Client: What surface of the target does the binder cover?

Consultant: The target is a DUF433 domain-containing protein from Nostocales, possibly a single domain of it. The binder, a 92-residue minibinder, lays two helices across a largely hydrophobic helical face with charged edges, and reaches loops near both ends of the target's chain. All structures and binding effects here come from prediction, not laboratory measurement.

Client: These are the sequences, and every edit is to the binder.

Target: MDWQQYIHSDPKILLGKPTVKGTRLSVEFLLSLFAAGWTEQQVVKNYPTLTPEALRAVFAFTAECMREESFL

Starting binder: MSKLEKKIKELDKLLKKQSKRMKKFRKKMRKEFKKIEKKLADSDEDELEKEYFKIIRRYAKKYKKDITEFINLHFKRHEVKEELKKKKKKKK

A model of the two together, with the target as the first chain:
């Protein structure tokens, strides 16, 4: 999956933290919902501006970072 | 060295430091990713993504702060690299 289509930064939104395009939802905030035990279904139900594809992009971005060996 | 190149070097140093703090659980998490990718090699992408979500959710419960810092640094480094590419193309 190409997460770059869904995740960007805007200095006017959360001081440039990675966010889902077209929303004010940061990757960090979504990760906090995951940490609280939210399911994918709960997230998209409660944040209707967030498409399932965009949420999957957040997973793909996180997984890519965690699989990367460049900084070992 | 340019301002952007100095920023990339700073981010690389921070990423290495953050990665060292995370080494044990990253190794375990990477093994879990590989296991599901192998088990679900012939499954559709939706099933694989559901398993990725379960793994990320479980590790976030314990390691949210470390994971958040690491992905924020990765994203910032990506942005600075893209900005540097654009500036180098304009100069040529």
């Amino acid at each position: 999956m190409d997460w770059q289509q869904y995740i960007h930064s805007d200095p006017k939104i959360l001081l440039g933290k990675p966010t889902v395009k077209g929303t004010r939802l940061s990757v960090e905030f979504l990760l906090s919902l995951f940490a609280a035990g939210w399911t994918e279904q709960q997230v998209v139900k409660n944040y209707p501006t967030l498409t399932p594809e965009a949420l999957r992009a957040v997973f793909a971005f996180t997984a890519e970072c965690m699989r990367e060996e460049s900084f070992l | 060295m340019s301002k952007l190149e100095k920023k990339i070097k700073e981010l690389d140093k921070l990423l290495k430091k953050q990665s060292k703090r995370m080494k044990k659980f990253r190794k375990k998490m990477r093994k879990e990713f590989k296991k599901i990718e192998k088990k679900l090699a012939d499954s559709d992408e939706d099933e694989l993504e559901k398993e990725y979500f379960k793994i990320i959710r479980r590790y976030a419960k314990k390691y949210k702060k470390d994971i958040t810092e690491f992905i924020n640094l990765h994203f910032k480094r990506h942005e600075v690299k893209e900005e540097l590419k654009k500036k180098k193309k304009k100069k040529k």

The first round changes tyrosine 52 to isoleucine and phenylalanine 53 to glutamate. What happens?

Consultant: Predicted affinity rises, making this the best design so far. Both sit in the second helix. Ile52, like the tyrosine, only grazes the target. Phe53 lay against the target's Phe34, Thr39, Glu40 and Phe59, while Glu53 keeps only Phe59. The binder's Ile56 and Arg57 gain contacts, so shedding bulk may let the helix settle, but neither edit can be credited alone.

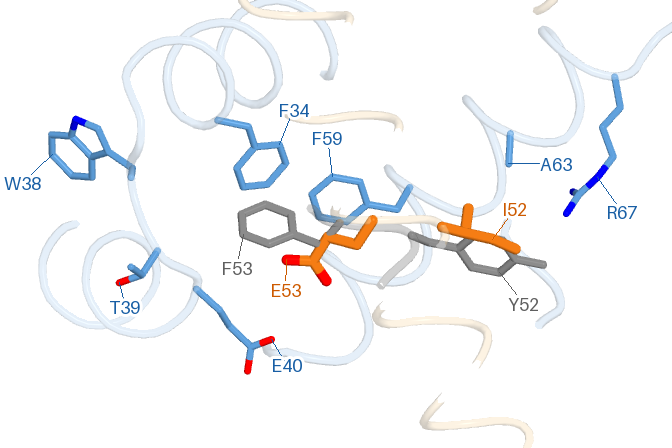
Phenylalanine 53 to glutamate and tyrosine 52 to isoleucine near the target's Phe59 and Arg67, with old side chains gray, new ones orange and target residues blue. In every panel, a dashed line is a polar contact in that particular model; a bond that most other predictions lack is treated as absent in the text.

Client: Building on that, what about phenylalanine 70 to tryptophan and glutamate 79 to aspartate?

Consultant: Computed binding goes down sharply. Trp70 keeps the target's Cys65 and Met66 and adds Thr62 and Glu69, while Asp79 preserves a hydrogen bond to the target's Ser9. However, Leu15 and Met22 in the binder's first helix lose their contacts, perhaps displaced by the larger ring.

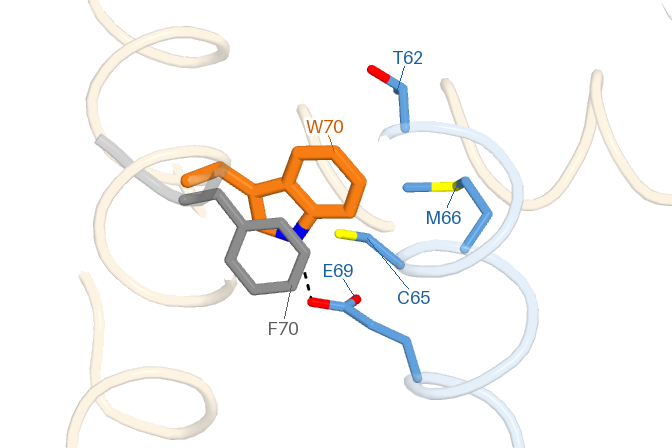
Phenylalanine 70 to tryptophan, with the target's Thr62, Cys65, Met66 and Glu69.

Client: And arginine 57 to lysine with histidine 74 to phenylalanine?

Consultant: Predicted affinity is about level, so the best design so far stays. Lys57 trades a hydrogen bond to the backbone of the target's Trp38 for a salt bridge with its Glu40. Phe74 swaps the target's Phe71 for Phe61. The exchanges may simply balance.

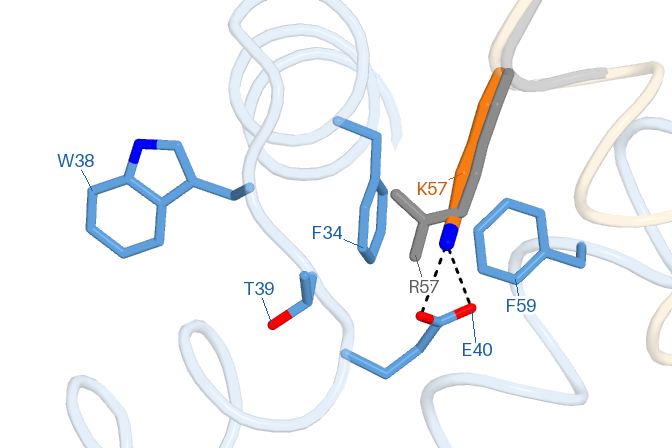
Arginine 57 to lysine, with the target's Phe34, Trp38, Glu40 and Phe59.

Client: How do arginine 30 to isoleucine and glutamate 53 to threonine fare?

Consultant: The pair is predicted to weaken binding. Arg30, in the first helix, forms a salt bridge with the target's Glu69 and a hydrogen bond to its Arg67 backbone. Isoleucine can make neither, which is the likelier cause, since Thr53 still touches the target's Phe59.

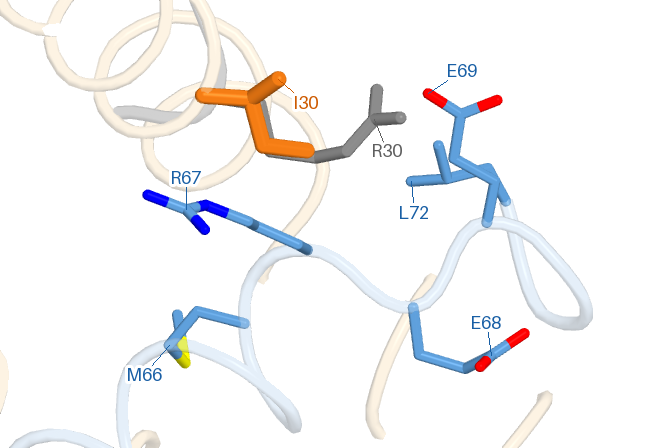
Arginine 30 to isoleucine, with the target's Met66, Arg67 and Glu69.

Client: What about leucine 15 to asparagine and methionine 29 to tyrosine?

Consultant: Predicted affinity falls steeply. Leu15 rests on the target's Phe71, which the polar asparagine hardly reaches. Tyr29 still meets the target's Met66, but the binder's Met22 and Arg30 come off it, suggesting that the ring crowds this spot.

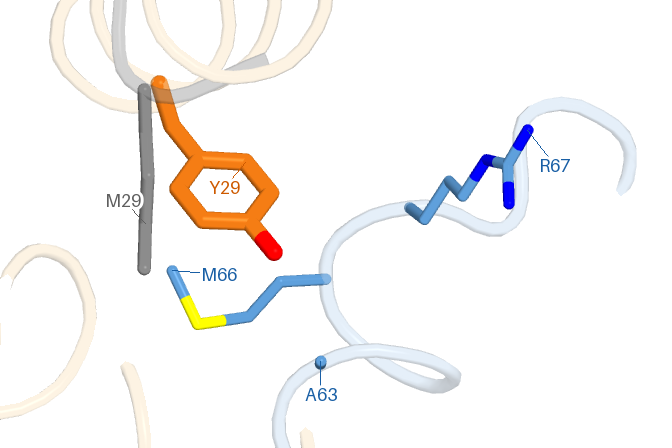
Methionine 29 to tyrosine, with the target's Ala63, Met66 and Arg67.

Client: Suppose we change leucine 15 to isoleucine and phenylalanine 70 to leucine?

Consultant: Computed binding goes down. Ile15 has no lasting contact with the target's Phe71, and Leu70 only brushes its Cys65 and Met66. Both side chains remain hydrophobic, so shape and reach seem to matter as well.

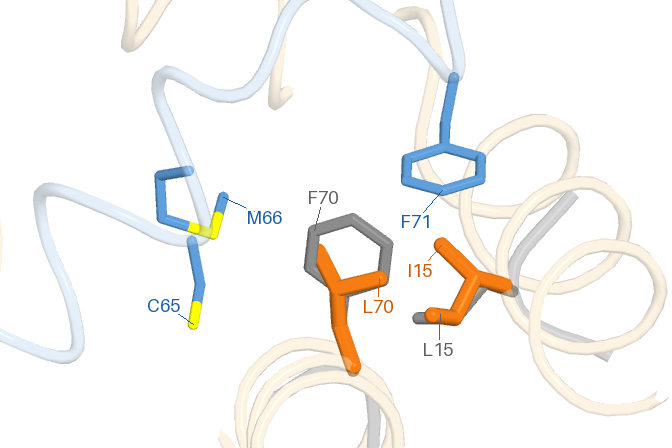
Phenylalanine 70 to leucine and leucine 15 to isoleucine, with the target's Cys65, Met66 and Phe71.

Client: What follows from methionine 22 to tyrosine and arginine 57 to methionine?

Consultant: They are predicted to destabilize the complex. Tyr22 loses the methionine's contact with the target's Met66. Met57 still lies against the target's Phe34 and Phe59, but cannot donate the hydrogen bond to its Trp38 backbone. Either loss could be responsible.

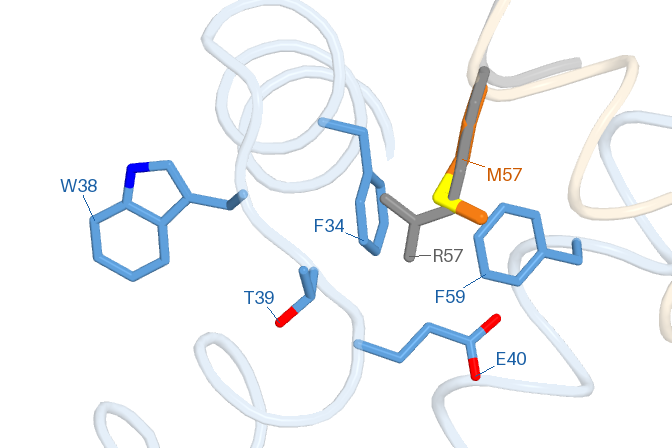
Arginine 57 to methionine, with the target's Phe34, Trp38 and Phe59.

Client: And aspartate 12 to leucine with serine 19 to isoleucine?

Consultant: Here predicted affinity falls a long way. Both first-helix positions face the target's Phe71, and Leu12 adds its Leu72. But Ile19 lacks the hydroxyl that bonded to the Phe71 backbone, and the binder's Arg26 and Arg30 each lose a backbone hydrogen bond. Extra hydrophobic contact apparently cannot replace these.

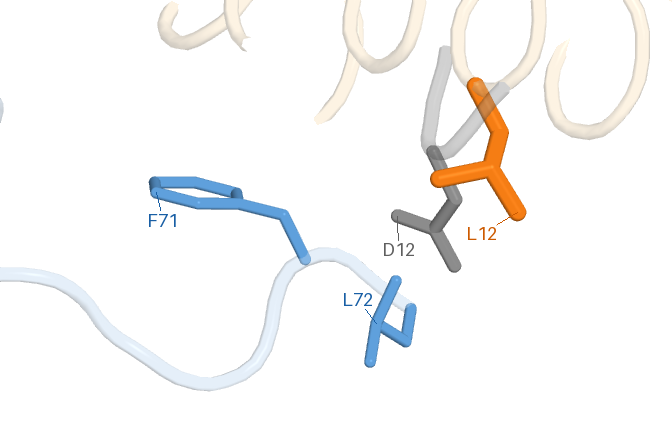
Aspartate 12 to leucine, with the target's Phe71 and Leu72.

Client: What does a round with aspartate 42 to lysine and phenylalanine 75 to histidine give?

Consultant: Computed binding goes down heavily, and the binder can no longer be placed reliably. Asp42 sits in a loop with no stable target contact, whereas Phe75 fills a pocket of the target's Trp3, Ile7, His8, Ser9, Pro18 and Phe61. The smaller, more polar histidine is the natural suspect, though there are no trustworthy new contacts to confirm it.

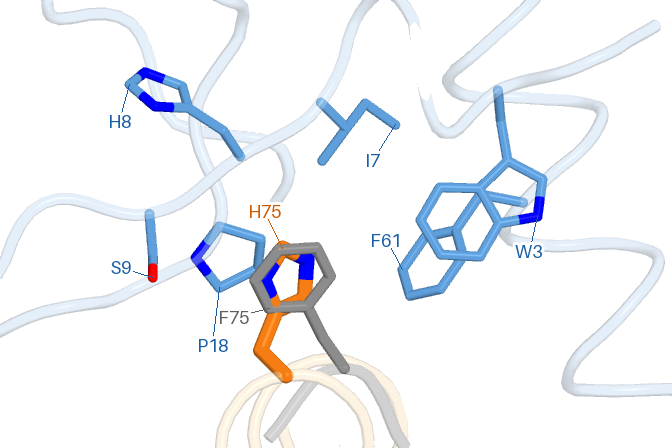
Phenylalanine 75 to histidine, laid onto the earlier design's pose, with the target's Trp3, Pro18 and Phe61.

Client: How about arginine 57 to phenylalanine and lysine 64 to histidine?

Consultant: That combination is predicted to weaken binding. Phe57 keeps the target's Phe34 and Phe59 but, like methionine, forfeits the Trp38 hydrogen bond. His64 touches the target's Ala35 instead of Ser32, while the binder's Ala60 and Lys61 lose Ala35. Position 57 may need a polar, positive tip.

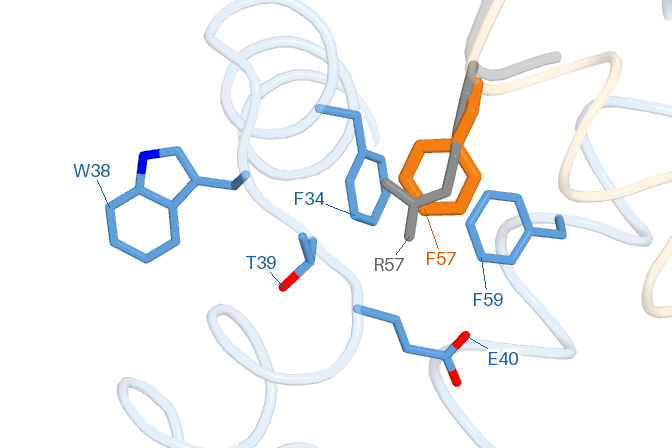
Arginine 57 to phenylalanine, with the target's Phe34, Trp38 and Phe59.

Client: What of methionine 29 to isoleucine and phenylalanine 33 to threonine?

Consultant: Predicted affinity falls drastically, with no dependable model of the complex. Met29 and Phe33, a helical turn apart, cover the target's Met66 and Ala63. Shorter, branched side chains plausibly leave that patch unfilled.

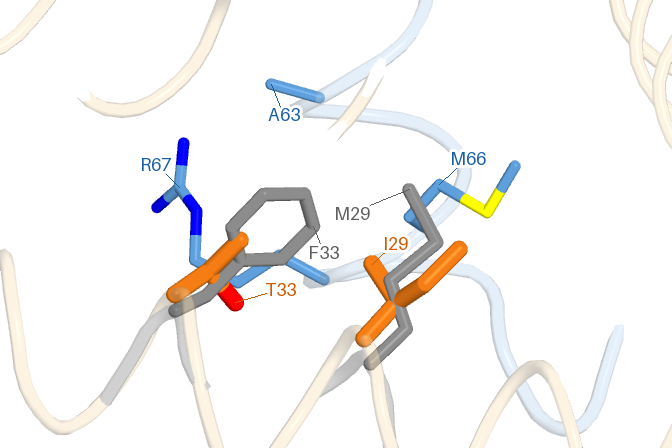
Phenylalanine 33 to threonine and methionine 29 to isoleucine, with the target's Ala63, Met66 and Arg67.

Client: And aspartate 12 to asparagine with threonine 68 to isoleucine?

Consultant: These are predicted to stabilize the complex, and this becomes the best design so far. Asn12 still touches the target's Phe71, and Ile68, in the second helix, still touches its Glu28. Nearby, the binder's Asn72 gains a hydrogen bond to Glu28, and its Lys64 regains the target's Ala35. Isoleucine may seat the helix better, or removing a negative charge near the target's acidic tail may help.

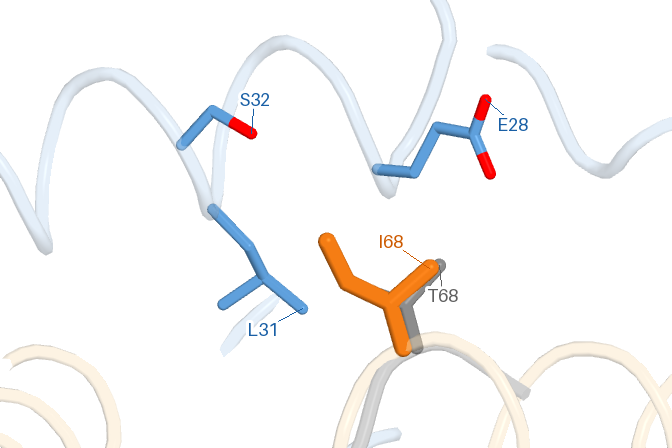
Threonine 68 to isoleucine, with the target's Glu28, Leu31 and Ser32.

Client: From that design, what about lysine 64 to valine and phenylalanine 75 to tryptophan?

Consultant: Computed binding goes down markedly. Val64 keeps the target's Ala35 but loses Ser32. Trp75 retains the pocket contacts and adds a hydrogen bond to the target's Ser9, yet the binder shifts, pulling its Asn12 and Leu15 off the target's Phe71. The larger ring may fit only by moving the whole binder.

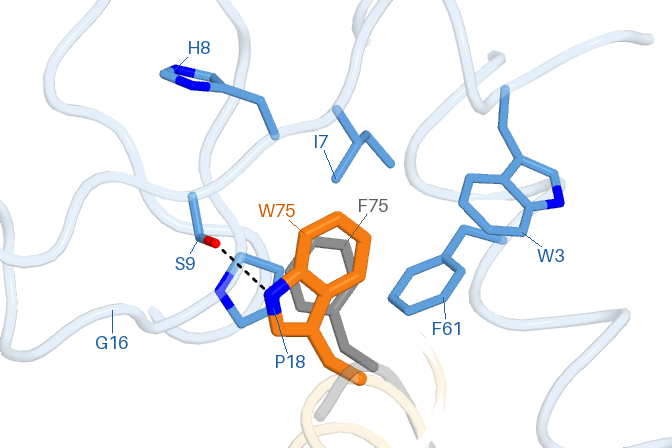
Phenylalanine 75 to tryptophan, with the target's Trp3, Ser9, Pro18 and Phe61.

Client: What happens with glutamate 49 to leucine and lysine 50 to arginine?

Consultant: Predicted affinity falls. Leu49 rests against the target's Arg56 and Ala60, but gives up the glutamate's salt bridge with Arg56. Neither residue at position 50 holds a target contact, so the lost charge pair is the likelier explanation.

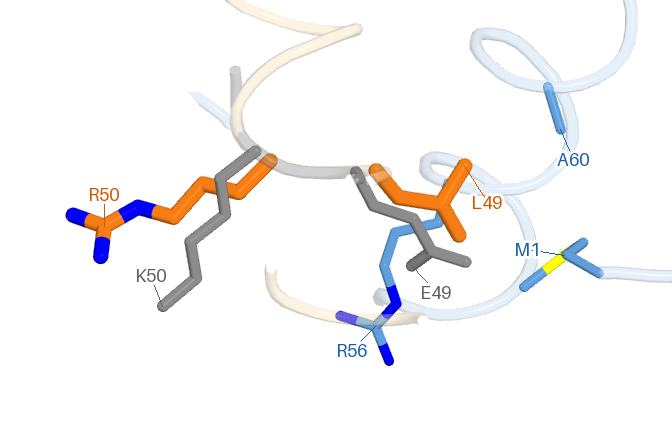
Glutamate 49 to leucine and lysine 50 to arginine, with the target's Met1, Arg56 and Ala60.

Client: And glutamate 53 to glycine with phenylalanine 75 to leucine?

Consultant: They are predicted to destabilize the complex severely. Gly53 removes a like-charge clash with the target's Glu40, but nearly loses its Phe59, and glycine tends to loosen helices. Leu75 keeps the target's Trp3, Pro18 and Phe61 while losing Ile7, His8 and Ser9, probably underfilling the pocket.

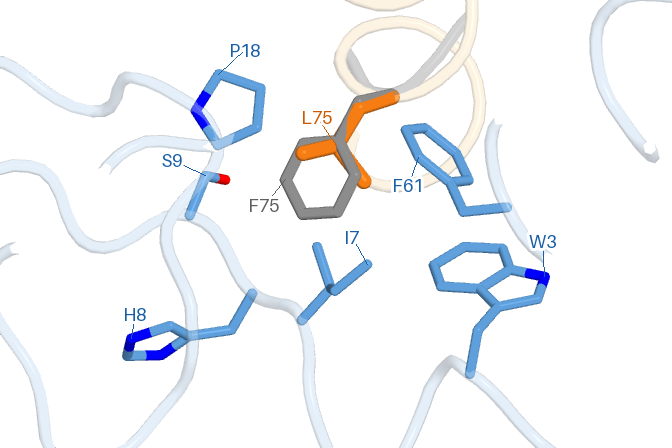
Phenylalanine 75 to leucine, with the target's Trp3, Ile7, His8, Ser9, Pro18 and Phe61.

Client: How do glutamate 37 to aspartate and phenylalanine 75 to lysine do?

Consultant: Computed binding goes down. Asp37 preserves the salt bridge with the target's Arg67. Lys75 reaches all of the pocket except the target's Ser9, but presumably brings an unwelcome charge into it. The contacts don't explain why this drop is milder than in the other rounds at that position.

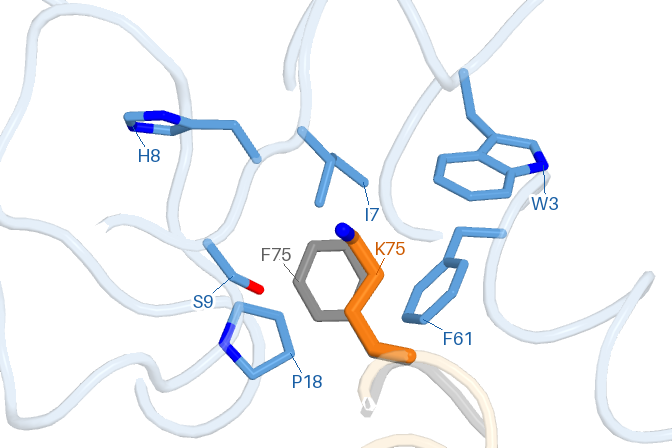
Phenylalanine 75 to lysine, with the target's Trp3, Ile7, His8, Pro18 and Phe61.

Client: Which design comes out best overall?

Consultant: The one combining tyrosine 52 to isoleucine, phenylalanine 53 to glutamate, aspartate 12 to asparagine and threonine 68 to isoleucine. Its predicted affinity is far above the start's, and its interface is modelled with confidence.

Final binder: MSKLEKKIKELNKLLKKQSKRMKKFRKKMRKEFKKIEKKLADSDEDELEKEIEKIIRRYAKKYKKDIIEFINLHFKRHEVKEELKKKKKKKK

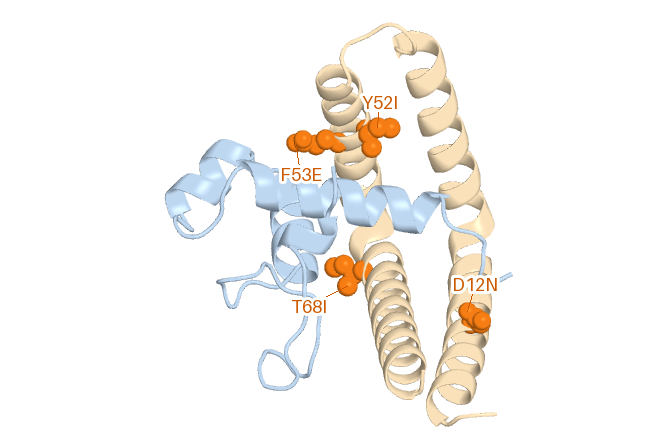
The whole final complex, with the target pale blue, the binder pale orange and side chains that differ from the start as orange spheres.

Client: So what does this target want from a binder?

Consultant: Edits came in pairs, so single-position lessons are inferences. The predictions favor closely fitted hydrophobic side chains: the binder's Phe75 in the pocket around the target's Trp3, Pro18 and Phe61; its Met22, Met29, Phe33 and Phe70 around the target's Met66; and its Leu15 on the target's Phe71.

Around that core, they favor the binder's Arg30 against the target's Glu69, acidic residues at binder positions 37 and 49 against the target's Arg67 and Arg56, arginine or lysine at 57, and a small polar residue at 19. They also favor the binder's Ile52 with Glu53, and Asn12 with Ile68. Avoid enlarging or shrinking the core side chains, putting polar groups in the pocket, or trading salt bridges and backbone hydrogen bonds for extra hydrophobic contact.